User: The target is a LuxR family transcriptional regulator from a Betaproteobacteria bacterium.

Target sequence: MLRRRPQPEAHRRSRRASETETLNAFAATRGLTPAEMGVLTLLLDGKTPKEIAATRGVAISTVRTQLKRLFAKTGTRRQADLVRWALGGS

Starting nanobody, numbered sequentially: QVQLVESGGGLVQAGDSLRLSCAASGRSFGLYTMGWFRQAPGKERERVASIGGFSGITDYADSVKGRFTISRDNAKRTLYLQMNTLKPEDTAVYYCAAKNYFGNEYWGQGTQVTVSS

A model of the two together, with the target as the first chain:
């Protein structure tokens, strides 16, 4: 994402709904699949990989594979870094 | 940080409905998992319902399933608890809470709900 000069009006307007919209925009630029996005949103809500697997009805190995794909697509190596990436410091 | 203010509590009769609201101020409302907790006199605080900030997934205590509905309106920065078929055992101070991924927790001051028979 090209970091352009802050958009004061966009920042003010987006504060109410922008966290989810900002995340969706970042996800689109990195080509996250719906499954990977599902894993990411549950991570951001504080779920562990085991809880994510239970919530989504899949094996934990599936969630761990999806996490590895998230790391690759976002350029992160650890879950905490992925979360910080997703929160954008916005 | 987030500041939370509950409203909508009061005295009602068993079988009535009541809707609690929690207005949030501050940054990053959509990033928080939010919930309602309650504490009756002499009891420990218990979770009533929660809703994920990003996932939108809800969860309920067994004692309120089918009667209570949690929801949120991110545009209005407001969390709701619709309480139907109220019972005297639902009498408590109800608290709104928000928690982010890093474990920071924020609490409202509570609103009293009293259900008479």
């Amino acid at each position: 994402m090209l970091r352009r000069r802050p958009q004061p009006e966009a920042h003010r307007r987006s504060r109410r709904a922008s966290e989810t919209e900002t995340l969706n925009a970042f996800a689109a630029t990195r080509g996250l699949t719906p499954a990977e996005m599902g894993v990411l949103t549950l991570l951001l809500d504080g779920k562990t990989p085991k809880e994510i697997a239970a919530t989504r009805g899949v094996a934990i190995s599936t969630v761990r594979t999806q996490l590895k794909r998230l790391f690759a697509k976002t350029g992160t190596r650890r879950q905490a870094d992925l979360v910080r990436w997703a929160l954008g410091g916005s | 940080q987030v500041q939370l203010v509950e409203s909508g509590g009061g005295l009602v009769q068993a079988g009535d409905s009541l809707r609690l609201s929690c207005a949030a101020s501050g940054r990053s409302f959509g990033l928080y998992t939010m919930g309602w907790f309650r504490q009756a006199p002499g009891k420990e605080r218990e979770r009533v319902a929660s809703i994920g900030g990003f996932s939108g997934i809800t969860d309920y205590a067994d004692s309120v399933k089918g009667r209570f509905t949690i929801s949120r309106d991110n545009a209005k920065r407001t969390l709701y608890l619709q309480m139907n078929t109220l019972k005297p055992e639902d009498t408590a101070v109800y608290y709104c809470a928000a928690k982010n991924y890093f474990g920071n927790e924020y609490w409202g001051q509570g609103t009293q709900v009293t259900v008479s028979s």

Reply: All structures and binding outcomes here are computed, not measured.

User: Evaluate S28H in CDR1: better binder, worse binder, or equivalent?

Reply: A worse binder, by prediction. S28 only grazes the target's E19, yet with histidine the complex cannot be placed reliably. So faint a contact hardly explains the loss. The starting design remains the current lead.

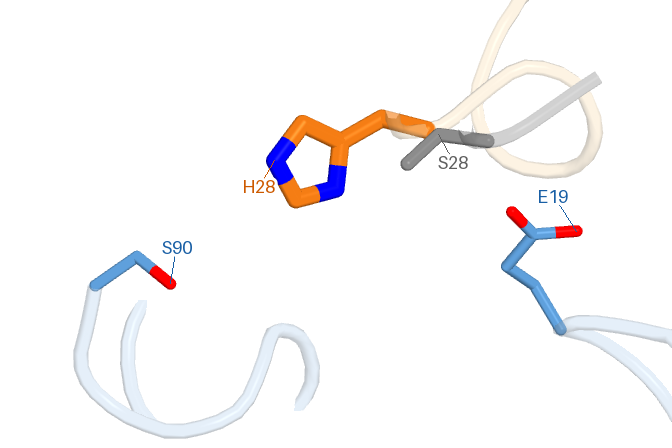
S28H near the target's E19 and S90, with the old side chain gray, the new one orange and target residues blue. The close-ups each come from a single predicted structure, whose polar contacts are dashed; the text follows the consensus of the predictions, so the two can differ.

User: Would M34L, also in CDR1, help or hurt the interaction?

Reply: Neither, really, in the prediction. Both hydrophobic side chains lack a lasting contact with the target, and M34 stays.

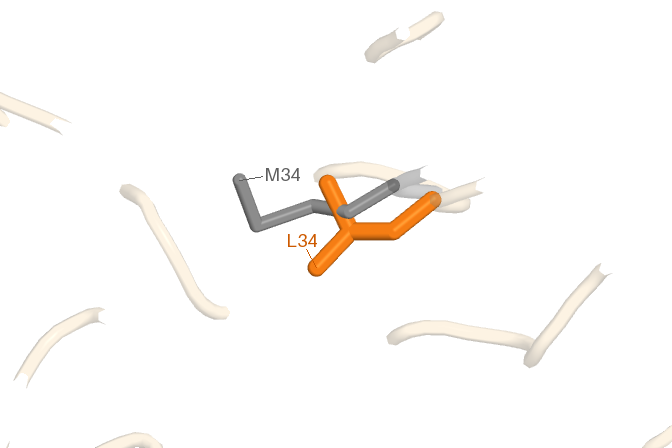
M34L, with no target residue close enough to draw.

User: Is binding gained or reduced with L31R in CDR1?

Reply: Predicted binding is gained. Leucine rests against the target's E19 and L87. Arginine keeps both contacts, adding a salt bridge to E19 and a hydrogen bond to the L87 backbone. Its long stem can stand in for leucine while its positive tip complements the acid. This becomes the current lead.

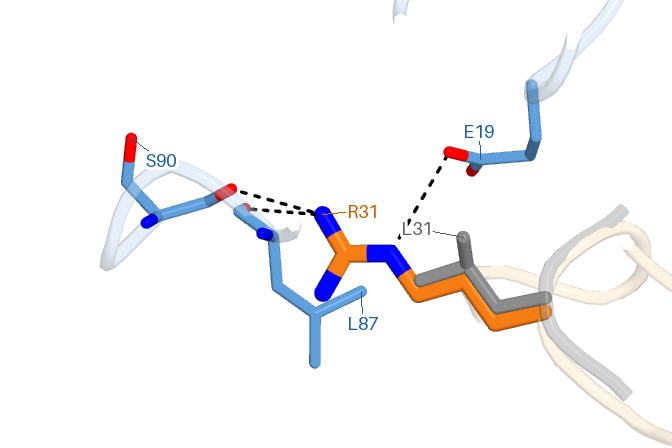
L31R beside the target's E19, L87 and S90.

User: Evaluate S55T/Y101W, in CDR2 and CDR3: better, worse, or equivalent?

Reply: A far worse binder, as modelled. Threonine preserves the serine's hydrogen bonds to the target's D45. Tryptophan lies against the target's L44, V83 and L87 but loses the tyrosine's hydrogen bond to Q79, and the binder's I57 leaves the target's L42. Extra bulk at either site could be responsible, and neither mutation is kept.

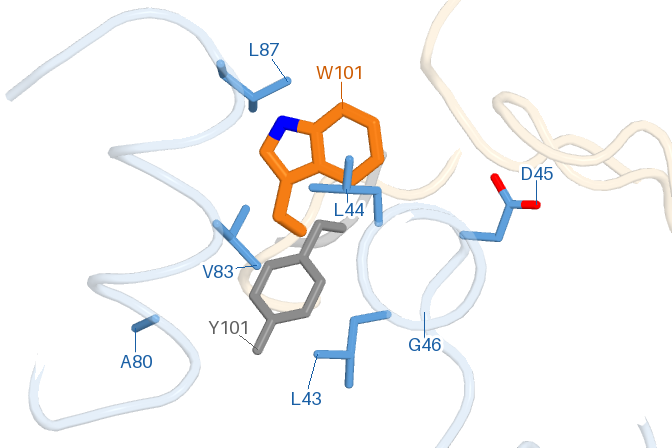
Y101W among target residues including L44, V83 and L87.

User: Would T33I/Y101N, in CDR1 and CDR3, help or hurt?

Reply: They are predicted to hurt badly, leaving no trustworthy binding pose. Isoleucine lacks the hydroxyl T33 offers the target's D45 backbone, and asparagine lacks the ring Y101 lays on the target's V83. Either loss could matter, so both original residues stay.

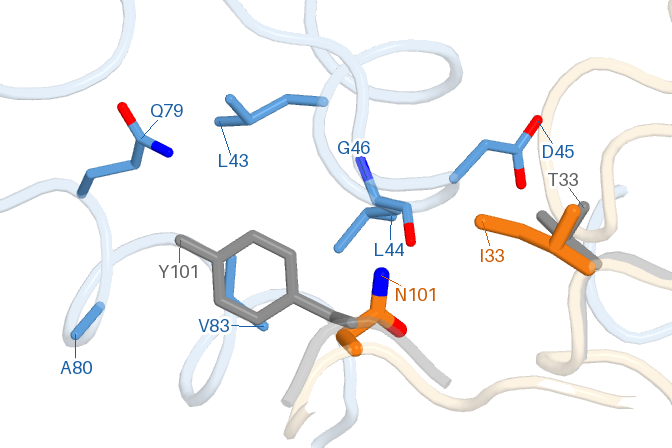
T33I/Y101N laid onto the earlier pose, near the target's D45, Q79 and V83.

User: Is binding gained or reduced with G30D in CDR1?

Reply: Neither; predicted binding is about unchanged. Glycine just brushes the target's E19, whereas aspartate presses against it and hydrogen-bonds to the target's T20. The binder's S28 also bonds to E19. Placing one acid near another may offset these gains, and G30 stays.

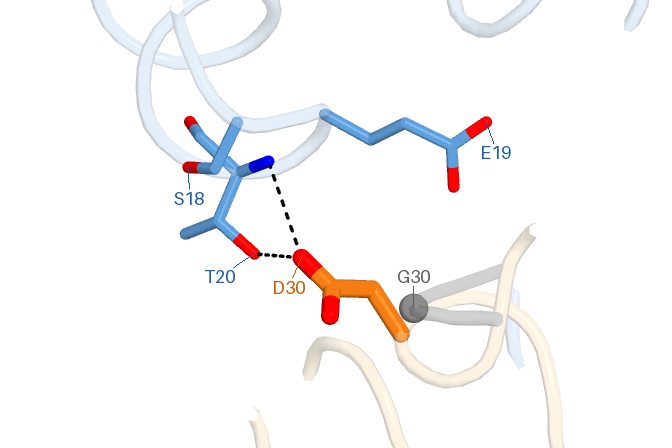
G30D beside the target's S18, E19 and T20.

User: Evaluate G53A/F54W in CDR2: better, worse, or equivalent?

Reply: A better binder, by prediction. Both positions keep their backbone hydrogen bonds to the target's D45. Tryptophan covers the same largely hydrophobic patch as phenylalanine, the target's E19, L23, T41, L44 and L87, and also touches D45, though a backbone bond to T20 goes. The binder's Y101 and F102 gain contact with the target's A80 and V83 respectively, while R31 loses its bond to L87. The pair joins the current lead, with the credit unassigned.

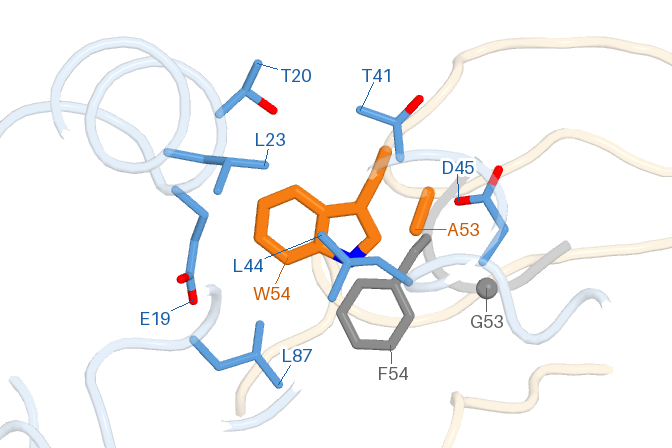
G53A/F54W against target residues including L23, T41, L44, D45 and L87.

User: Would F29Y in CDR1 help or hurt?

Reply: Neither, as modelled. The added hydroxyl finds no steady partner on the target, which the original ring does not engage either. F29 stays.

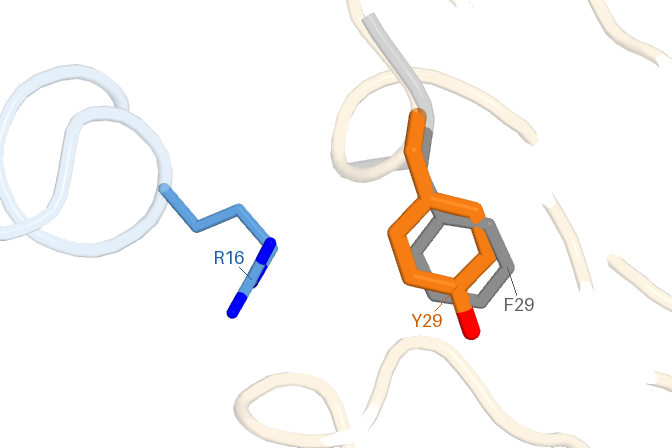
F29Y with the target's R16 nearby.

User: Is binding gained or reduced by reverting with W54F?

Reply: Neither; the prediction is about the same. Phenylalanine covers nearly the same patch and keeps the backbone bond to the target's D45, while R31 regains its bond to L87. Either ring seems to serve, which suggests that A53 contributed to the earlier gain, perhaps by stiffening the loop. The current lead keeps W54.

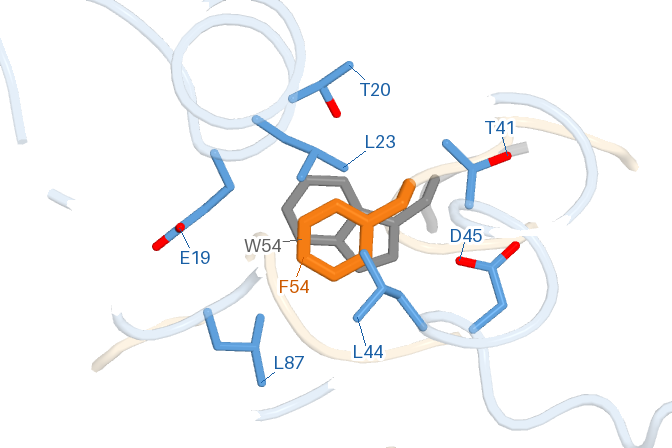
W54F against target residues including L23, T41, L44 and L87.

User: Evaluate R31K/Y101T: better, worse, or equivalent?

Reply: A worse binder, the prediction says. Lysine retains the salt bridge to the target's E19 but no longer touches L87. Threonine trades the tyrosine's contacts with the target's L43 and A80 for L44, including a backbone hydrogen bond, and still meets V83. Both side chains are smaller and may cover the surface less well. Neither is kept.

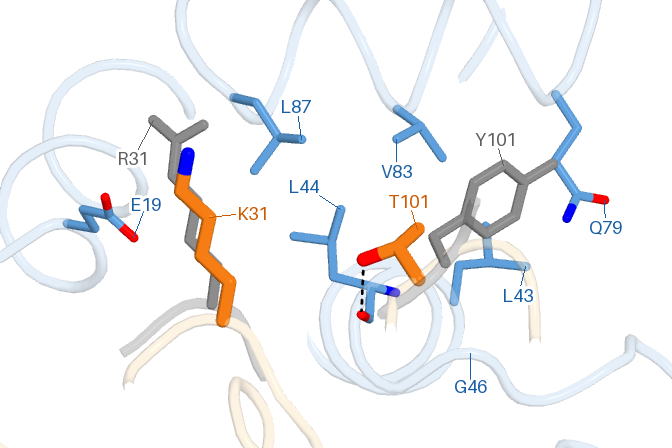
R31K/Y101T near target residues including E19, L44, V83 and L87.

User: Would R27H/S55V, in CDR1 and CDR2, help or hurt?

Reply: They are expected to hurt. Position 27 has no stable target contact either way. Valine still touches the target's T41 and L42 and keeps the backbone bond to D45, but loses the hydroxyl's bond to it. The binder shifts, and Y101 leaves the target's L43. The missing hydroxyl is a plausible but unisolated cause, and the current lead stands.

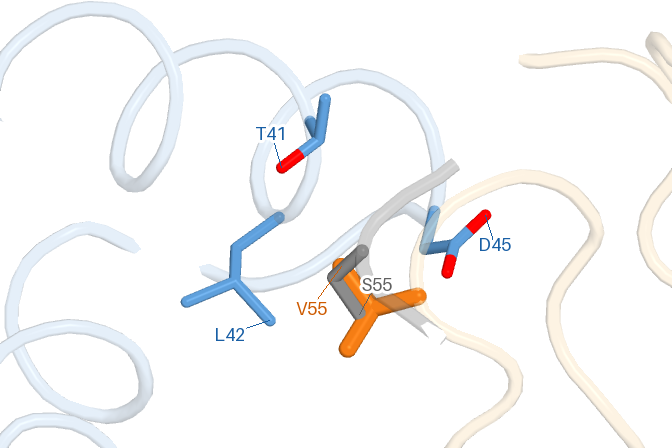
S55V beside the target's T41, L42 and D45.

User: Is binding gained or reduced with R27G/S55Y?

Reply: Sharply reduced in the prediction, with no dependable pose. Tyrosine may be too large for the spot S55 occupies beside the target's T41, L42 and D45, though glycine at 27 could also loosen CDR1. Both are dropped.

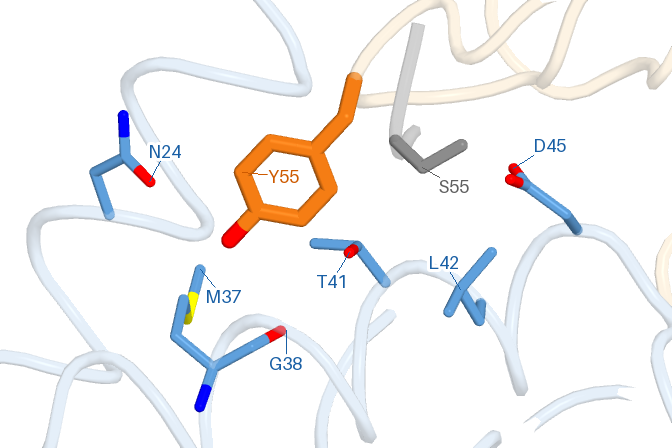
S55Y laid onto the earlier pose, near target residues including T41, L42 and D45.

User: Evaluate R31K alone: better, worse, or equivalent?

Reply: A worse binder, as computed. Lysine touches the target's E19, but here makes neither the salt bridge nor the L87 contact. Positive charge alone seems insufficient, and arginine's longer reach and broader tip probably let it span both residues. R31 stays.

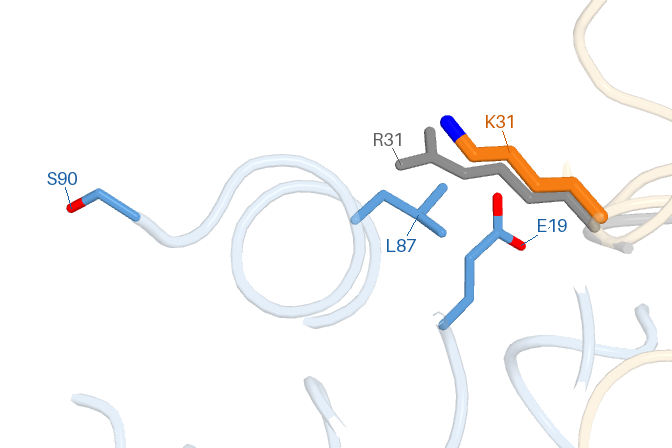
R31K beside the target's E19, L87 and S90.

User: Would S55G help or hurt?

Reply: It is predicted to hurt greatly, and no convincing complex emerges. Glycine removes the side chain that nestles against the target's T41 and L42 and bonds to D45, and it may make the loop floppier. This single mutation points to the serine itself as important, so it stays.

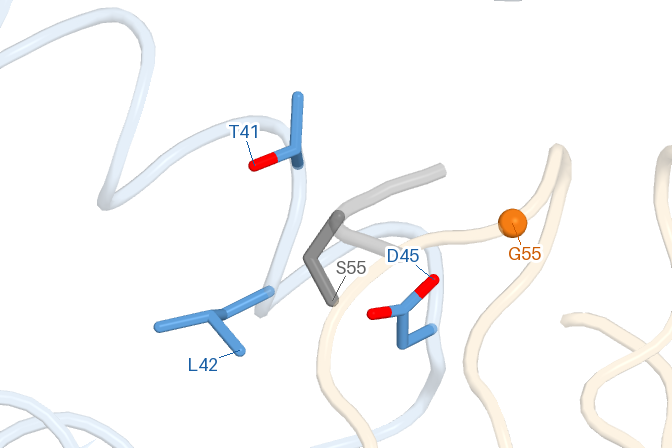
S55G laid onto the earlier pose, beside the target's T41, L42 and D45.

User: Is binding gained or reduced with F102I in CDR3?

Reply: Predicted binding is reduced. Phenylalanine lies on the target's V83 and L87, while isoleucine holds no lasting contact, and neighboring Y101 loses the target's L43. A shorter, branched side chain apparently cannot replace the flat ring. F102 stays.

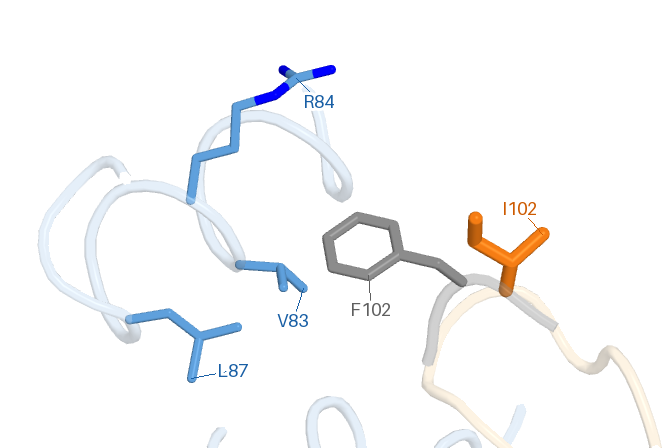
F102I near the target's V83, R84 and L87.

User: Evaluate R31D/F102Y: better, worse, or equivalent?

Reply: A much worse binder, by prediction. Aspartate replaces the salt bridge with a negative charge close to the target's E19. Tyrosine gives up the target's V83 and L87 and only skims R84. Charge repulsion and lost hydrophobic contact could both contribute, and neither mutation is kept.

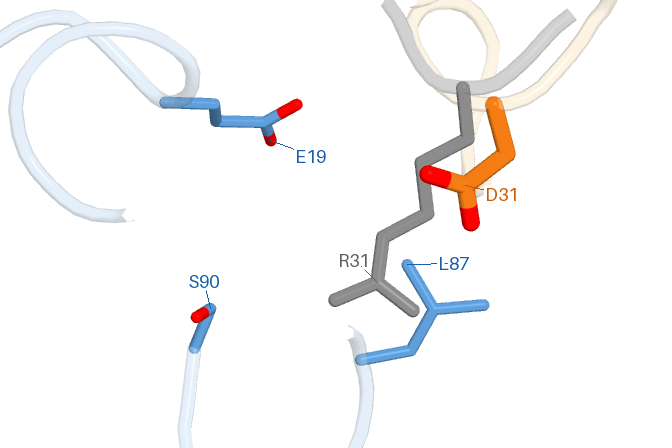
R31D beside the target's E19, L87 and S90.

User: Would Y101D help or hurt?

Reply: It hurts severely in the model. Tyrosine covers the target's L43, A80 and V83, whereas aspartate touches only L87. R31 also loses the target's L87, and S55 its L42. A small charged group is probably ill suited to this hydrophobic surface, so Y101 stays.

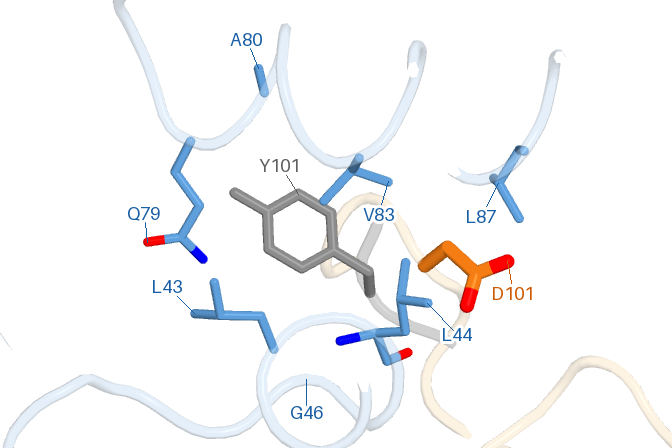
Y101D among target residues including L43, A80, V83 and L87.

User: Is binding gained or reduced with K99S in CDR3?

Reply: Gained, as predicted binding goes. Neither lysine nor serine steadily touches the target. R31 recovers its hydrogen bond to the target's L87 backbone, but that also happened with W54F without a gain, so the contacts leave this unexplained. An indirect effect on loop shape is possible. K99S joins the current lead.

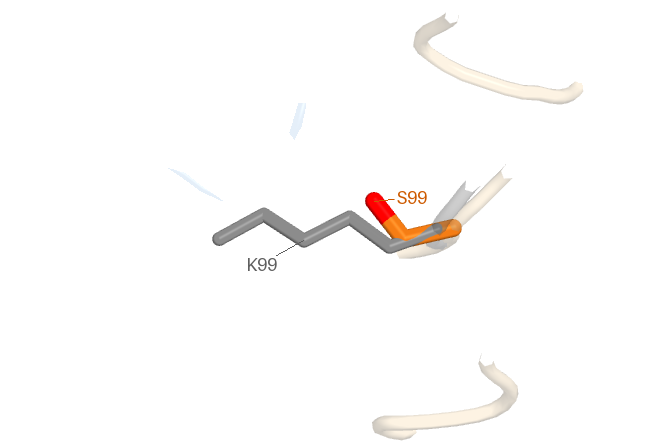
K99S, with no target residue close enough to draw.

User: Would R31L/G52P, in CDR1 and CDR2, help or hurt?

Reply: They are predicted to hurt heavily, with no reliable placement on the target. Leucine forfeits the salt bridge to the target's E19 and the bond to L87. The starting design held a pose with L31, so suspicion also falls on proline, which replaces a glycine just touching the target's D45 and may distort CDR2. Both are dropped.

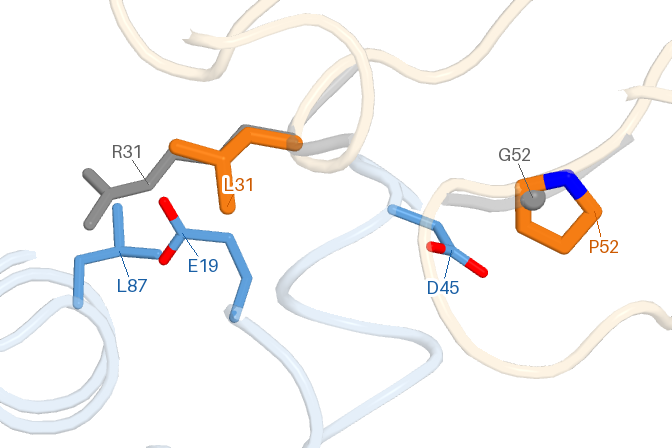
R31L/G52P laid onto the earlier pose, near the target's E19, D45 and L87.

User: Which design is best overall?

Reply: The one carrying L31R/G53A/F54W/K99S. It is predicted to bind far better than the start, and its interface is modelled with confidence.

Final sequence: QVQLVESGGGLVQAGDSLRLSCAASGRSFGRYTMGWFRQAPGKERERVASIGAWSGITDYADSVKGRFTISRDNAKRTLYLQMNTLKPEDTAVYYCAASNYFGNEYWGQGTQVTVSS

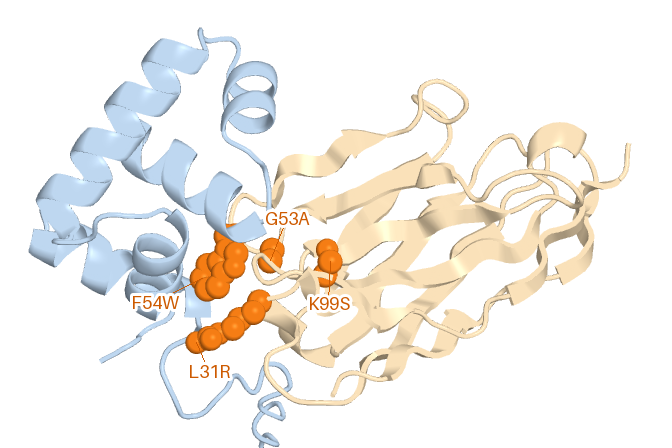
The final complex, with the target pale blue, the binder pale orange and the changed side chains as orange spheres.

User: What does this target want from a binder?

Reply: The predictions favor polar anchoring around the target's D45, flanked by aromatic cover of its hydrophobic helix surfaces. The binder's T33 bonds to the D45 backbone, the backbones of A53, W54 and S55 also bond to D45, and S55 adds its small hydroxyl side chain. Position 54 takes tryptophan or phenylalanine against the target's L23, T41, L44 and L87, with I57 nearby on L42.

In CDR3, they favor Y101 over the target's L43, A80 and V83, F102 over V83, R84 and L87, and serine rather than lysine at 99. In CDR1, arginine at 31 best spans the target's E19 and L87.

The changes to avoid are lysine at 31, glycine at 55, aspartate at 101, isoleucine at 102 and histidine at 28. An acid at 31, larger residues at 55 and proline at 52 also look unfavorable, though they appear only in paired mutations.